# Substitutions in a nanobody designed against an antirestriction protein

An aspartate ends the target sequence, and it is the only residue of the site considered here that lies outside a helix. The target is an antirestriction protein from Enterobacterales, and the binder is a nanobody of 123 residues. Every structure and binding outcome described here comes from computational prediction rather than measurement.

Target sequence: MTQQQNLAAQESNERNGKDEIVITTIEVKNAQARLTFLPSKLGRYCIAFENAIYNWMTRNAVAYNGGYWDFYTLSNGGFYLQPTKGYMLTSPNGFMDDVSAQEAGIIVTLMMLSHFSFVTYEKEHHEDCERISAYFHQLRDFIFTLSPESQTKILNAID

Starting binder: AVQLQASGGGFVQPGGSLRLSCAASGFTFSNYAMGWFRQAPGKEREFVSAIRRSGGSTYYADSVKGRFTISRDNSKNTVYLQMNSLRAEDTATYYCAAYFGLPQVPPSAYDYWGQGTQVTVSS

Co-folded model of the target and the binder:
Amino acid sequence: MTQQQNLAAQESNERNGKDEIVITTIEVKNAQARLTFLPSKLGRYCIAFENAIYNWMTRNAVAYNGGYWDFYTLSNGGFYLQPTKGYMLTSPNGFMDDVSAQEAGIIVTLMMLSHFSFVTYEKEHHEDCERISAYFHQLRDFIFTLSPESQTKILNAID
Amino acid sequence: AVQLQASGGGFVQPGGSLRLSCAASGFTFSNYAMGWFRQAPGKEREFVSAIRRSGGSTYYADSVKGRFTISRDNSKNTVYLQMNSLRAEDTATYYCAAYFGLPQVPPSAYDYWGQGTQVTVSS
């Protein structure tokens, strides 16, 4: 079993005041790399995953009407997609607040990673399930490097 | 040290009821989603039910919908599973688990696990 990540991560950081957990981001700007981004990470699920992200934004982001999305890799192996601007989100759990482009992207990417981790689990697609679950944890770990305000918004949105 | 102590299992006839409890310590319970999983001998551990950290949303496997009810009391650091209309196929060891994140995720994603409590449904 994995350790308690929120408390353990906070305690680890506090106990090692000189040590920092650093997760950096790199935008994928090259056109060819963008074309292979989702297929290389999600395989047979790449189209369904991308459509699920856009559909969730259509339902839950006020005034969302498509647009260009940026792709980011994380130094710990994770990734997220990001819209070009922030939105007012009205999540199904009752969360309602303005979020930045980064916050919106992380929220929707986490939600779809969670969803597809369970879909692949139910279908017994074990390699897909392990990979997608790892992506979820890697992106969740990135949340703990953000400002306390961003952390709170993201966690409340995905609750 | 993190502990999840599951209890309330036992032997029951088909059609009967049991209420499982899982008492938590060693972490901030109200920040975690909680889940129940079960495993019968020779089978993979399967999802039964989950509840968000706030208690607002609940999730159920199709095989238990309408018969089982998950709830939590954050003031007592405890999650419950009320199991009604029990069937022979519900026989399993039931495990509670905690997850910092969305509750409907595979068992491998959960952070902490209880020791389990045995439920046996037989005539």

Residues are numbered sequentially along each chain, without an antibody numbering scheme. All substitutions are in the binder, whose variable loops are CDR1, CDR2 and CDR3. Each variant is made from the running best and compared with it. At first that is the starting design, which has no reliably predicted position on the target.

1. The R52P substitution in CDR2 is predicted to be neutral for binding. A long, positively charged side chain gives way to a small ring that restricts the backbone. Neither version is placed securely on the target, so contacts cannot be compared, and R52 stays.

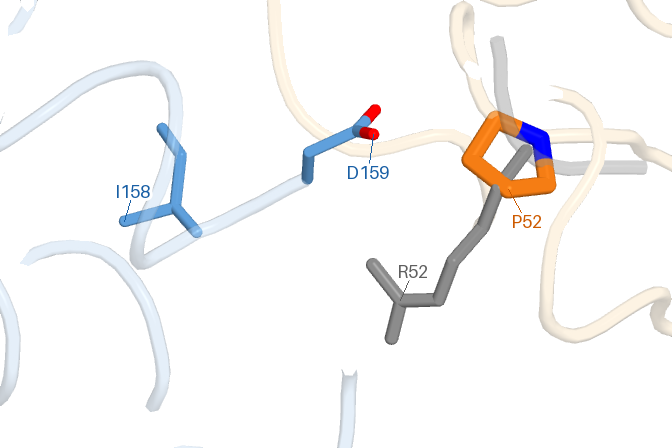
R52P is shown with target I158 and D159, with the old side chain in gray, the new one in orange and target residues in blue. Each close-up shows one of several predicted models, with close polar atoms joined by dashes; a bond that most other predictions lack is treated as absent in the text.

2. D111T, in CDR3, leaves the nanobody a weaker binder in the prediction. Threonine replaces a negative charge with a branched, neutral side chain. With the pose still uncertain, the loss cannot be traced to a target partner, and D111 is kept.

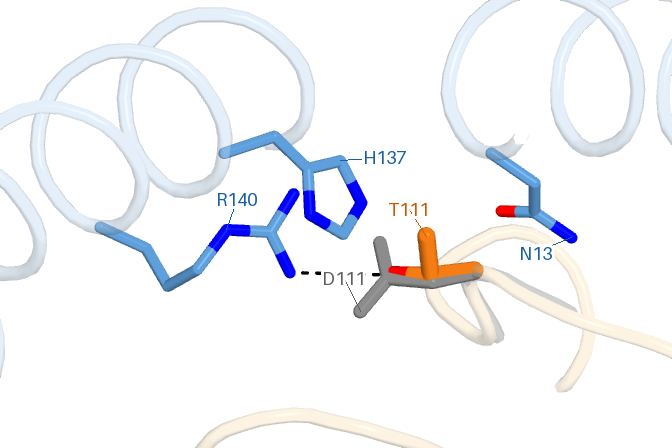
D111T is shown with target N13, H137 and R140, the old binder laid onto the new pose.

3. Set against the running best, the CDR3 variant L102I has worse predicted binding. The side chain keeps its size and hydrophobic character, but its branch moves nearer the backbone. Shape may therefore matter here, although there is no dependable pose to show how. Leucine remains.

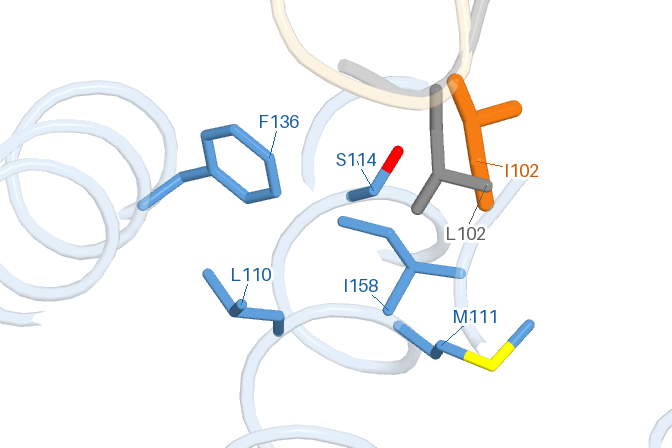
L102I is shown with target L110, M111, S114, F136 and I158.

4. Following Y32T in CDR1, the binder is expected to hold the target less tightly. Threonine preserves a hydroxyl group but gives up the aromatic ring and its reach. The placement is too uncertain to say what that ring contributes, and the variant is set aside.

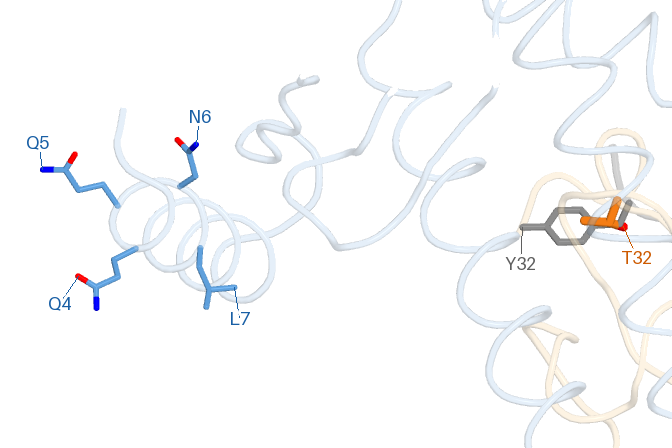
Y32T is shown with target Q4, Q5, N6 and L7.

5. Taken alone, the CDR3 substitution D111N is predicted to weaken binding. Asparagine has nearly the shape of aspartate without its charge. Since threonine also fares worse, the charge may be what counts, though neither variant offers trustworthy contacts. The starting design remains the running best.

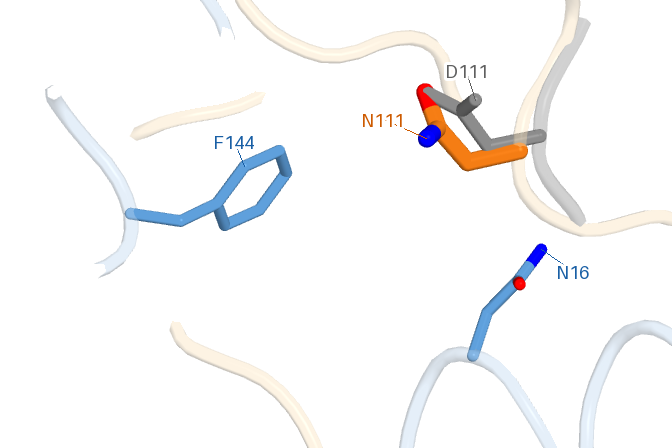
D111N is shown with target N16 and F144, the old binder laid onto the new pose.

6. The F100S substitution in CDR3 hurts predicted binding. A broad aromatic side chain becomes a small polar one, which perhaps removes useful hydrophobic surface. Neither model settles on a pose that could confirm this, and serine is not adopted.

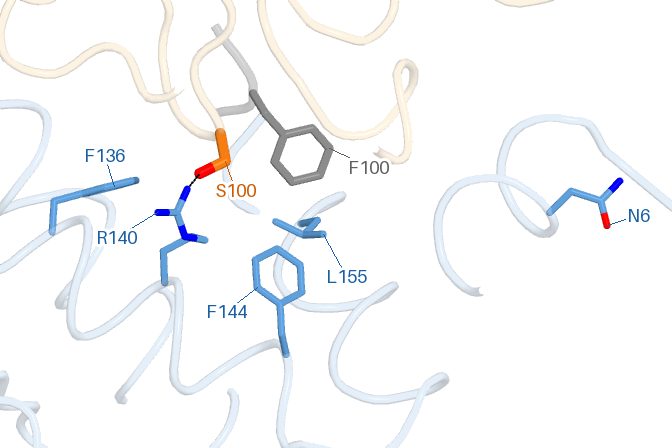
F100S is shown with target F136, R140, F144 and L155.

7. F100W makes the nanobody a far stronger binder in the prediction. Where the phenylalanine version has no reliable placement, W100 rests against target R140, F144 and L155 and forms a backbone hydrogen bond to R140. The larger indole ring plausibly covers more of this patch, which combines aromatic and aliphatic surface with the hydrocarbon stem of an arginine. This variant becomes the running best.

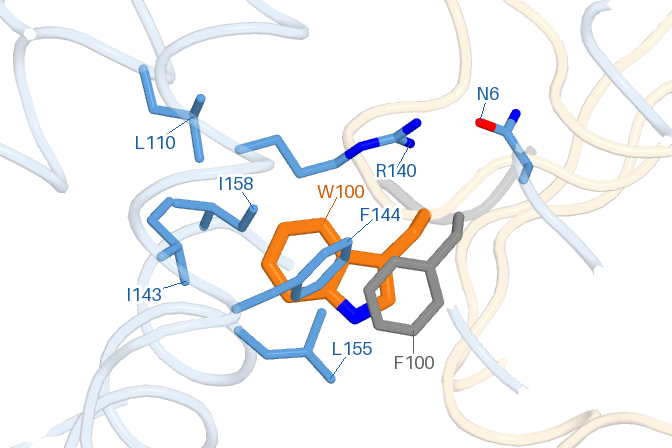
F100W is shown with target R140, I143, F144, L155 and I158.

8. Compared with the running best, the CDR2 variant R52N is computed to bind better. R52 lies against the target's final aspartate, D159, and hydrogen-bonds to its backbone. N52 also lies against D159 and hydrogen-bonds to it, while binder W100 gains contact with target I143. The shorter amide may let the binder seat more closely, even at the cost of a positive charge beside an acid. N52 is carried forward.

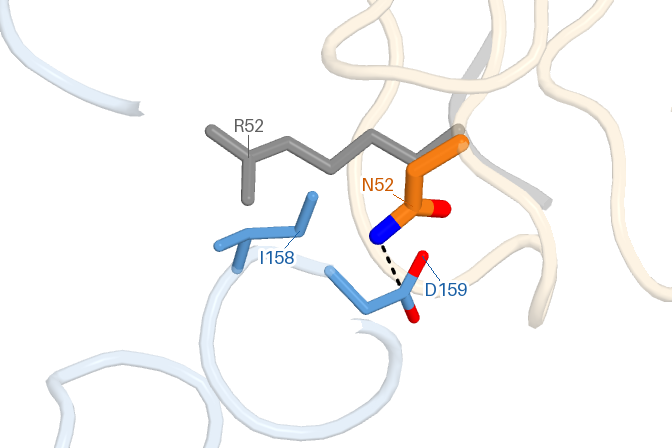
R52N is shown with target I158 and D159.

9. Following W100F, which restores the original CDR3 residue, the binder is expected to bind far less tightly. F100 keeps the backbone hydrogen bond to target R140 and the packing against R140, F144 and L155, but loses I143 and meets E11 and R15 instead. The pose shifts, and binder N31 parts from target L155. The smaller ring seems unable to support the same seating in this design, so W100 stays.

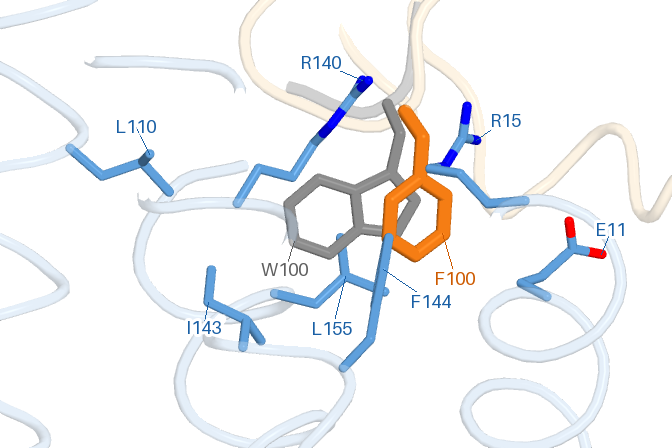
W100F is shown with target E11, R15, R140, I143, F144 and L155.

10. On its own, S54H in CDR2 is predicted to give looser binding than the running best. S54 hydrogen-bonds to target D159 through both backbone and side chain, whereas H54 only grazes it. As the binder moves, its N52 loses a hydrogen bond to target D159 and its W100 loses target I143. Histidine is probably too bulky for this close polar arrangement, and serine is retained.

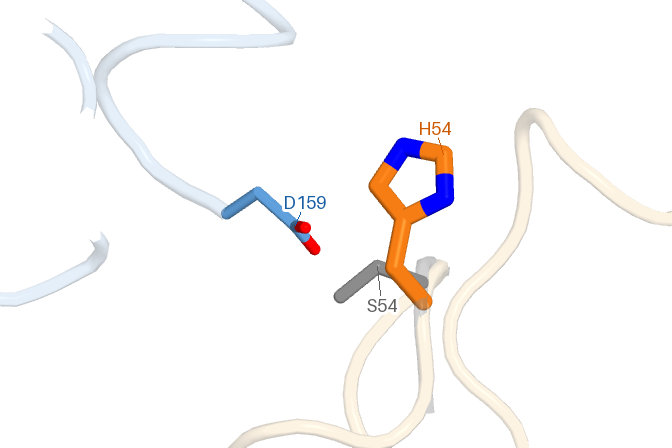
S54H is shown with target D159.

11. The V105P substitution in CDR3 hurts predicted binding severely. V105 only brushes target S114, S117 and F118, while P105 makes no lasting contact and the pose changes. Losing such light contacts hardly explains so large an effect. Proline may restrict the backbone in a way this version of the loop cannot accommodate, and valine is kept.

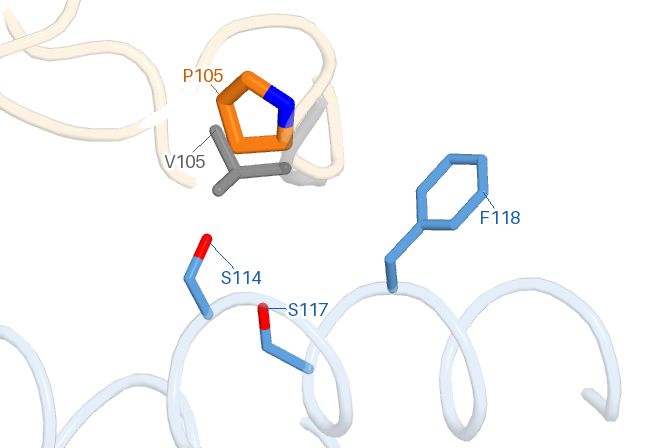
V105P is shown with target S114, S117 and F118.

12. P106L, at the next position in CDR3, yields a binder predicted to be stronger. P106 lies against target S117, Y121 and C129, whereas L106 meets C129, E130 and S133 in a shifted pose. The binder's framework residue F47 now contacts target F118 and Y121, and its CDR2 residue Y59 also reaches F118. In exchange, binder Q104 leaves F118 and binder P107 leaves Y121. The gain may owe as much to a freer backbone and the new aromatic packing as to the leucine side chain. L106 joins the running best.

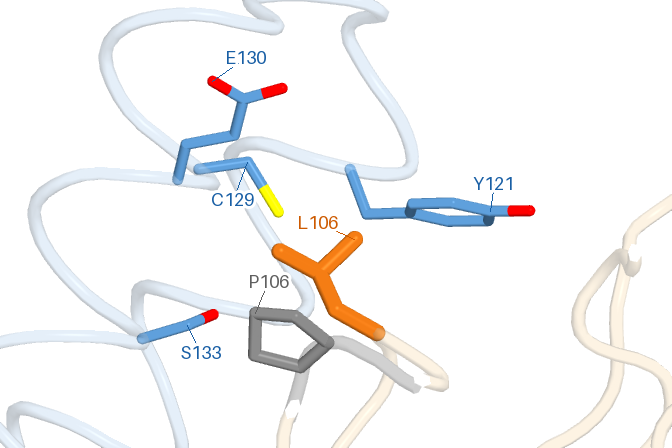
P106L is shown with target Y121, C129, E130 and S133, the old binder laid onto the new pose.

13. Tried against this new running best, V105P has about equivalent predicted binding. Valine now sits against target S117, F118 and Y121, and proline does the same. The pose adjusts, and binder Q104 gains hydrogen bonds to target S117 and S133, while those from binder R53 to target N156 and from the W100 backbone to target R140 disappear. Proline may be tolerated now because it no longer creates a run of three prolines. V105 nevertheless stays.

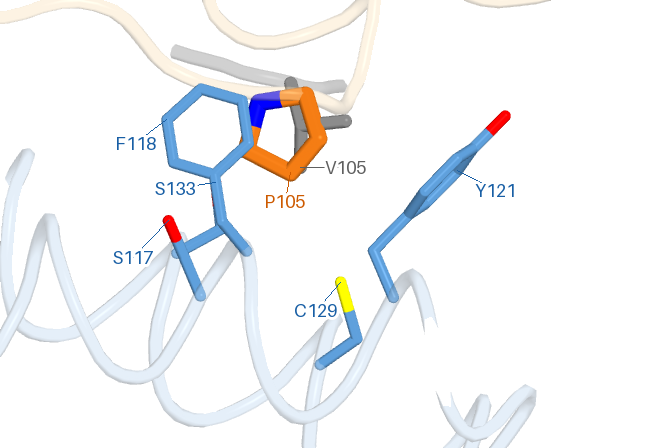
V105P is shown with target S117, F118, Y121, C129 and S133.

14. Following W100F in the design carrying L106, the binder is expected to bind about as tightly as the running best. F100 retains target F144, L155 and the backbone hydrogen bond to R140, but trades packing against R140 and I143 for E11. Binder N31 and R53 lose their packing with target L155, and binder N52 loses a hydrogen bond to target D159. A new salt bridge between binder D111 and target R15 may compensate, which would help explain why the earlier penalty does not recur. W100 is kept.

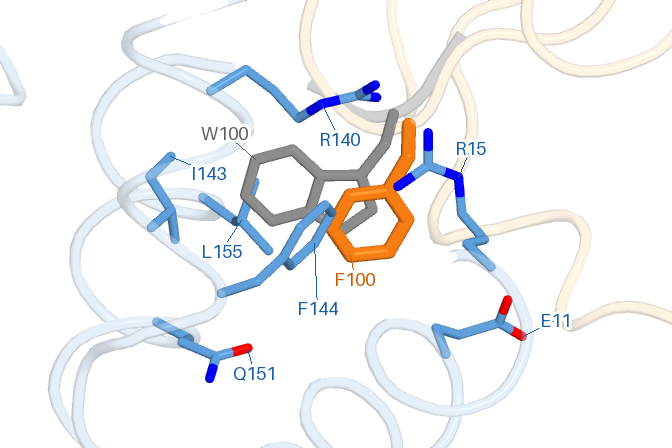
W100F is shown with target E11, R15, R140, I143, F144 and L155.

15. Taken alone, the S30H variant may well bind as tightly as the running best, according to the prediction. Neither serine nor histidine at this CDR1 position keeps in contact with the target, so the added ring appears to have little to engage or disturb. The running best is unchanged.

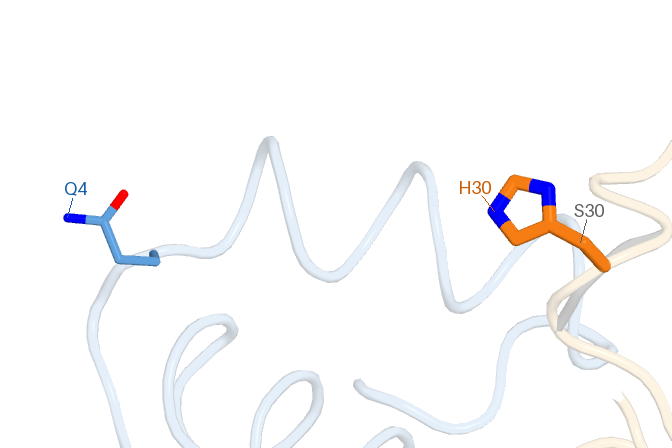
S30H is shown with target Q4.

16. The Y99I substitution in CDR3 helps predicted binding. Y99 presses against target F136 and R140 and hydrogen-bonds to H137, whereas I99 only skims these residues. The gains appear elsewhere: binder L102 reaches target L110, binder Q104 hydrogen-bonds to the backbone of target L113, and the backbone of binder A109 bonds to target H137. Binder R53 loses its hydrogen bond to target N156. The smaller side chain may let the rest of the loop settle against the helices, and I99 is carried forward.

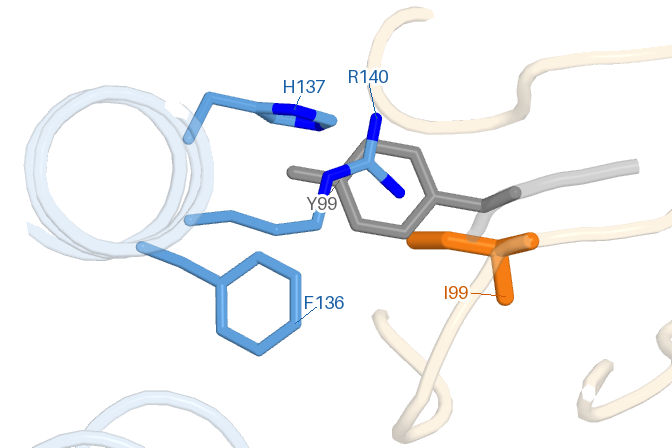
Y99I is shown with target F136, H137 and R140.

The best design overall carries R52N, Y99I, F100W and P106L. It is predicted to bind far better than the starting design, and its interface is modelled with confidence.

Final binder: AVQLQASGGGFVQPGGSLRLSCAASGFTFSNYAMGWFRQAPGKEREFVSAINRSGGSTYYADSVKGRFTISRDNSKNTVYLQMNSLRAEDTATYYCAAIWGLPQVLPSAYDYWGQGTQVTVSS

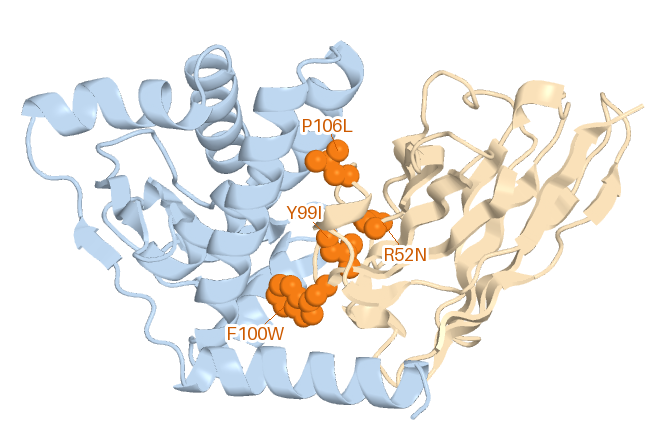
The whole final complex is shown with the target in pale blue, the binder in pale orange and the side chains that differ from the start as orange spheres.

The predictions favor a binder that lays hydrophobic CDR3 side chains across the target's helices. Tryptophan at position 100 is the most dependable residue tried against target R140, F144 and L155, although phenylalanine matches it in one background. Leucine at 102 fits among target L110, M111, F136 and I158, and leucine is preferred to proline at 106. Binder V105, F47 and Y59 together cover the aromatic patch of target F118 and Y121. At binder position 99, isoleucine is favored over tyrosine despite making less direct contact.

Around this core, the predictions favor compact hydrogen-bonding side chains at target D159, namely asparagine at binder position 52 and serine at 54. They also favor aspartate at 111, which forms a salt bridge with target R140 in the final model. They disfavor histidine at 54 and proline at 105 when 106 is also proline. On the evidence of the starting design alone, they also weigh against threonine at 32, serine at 100, isoleucine at 102 and loss of the charge at 111.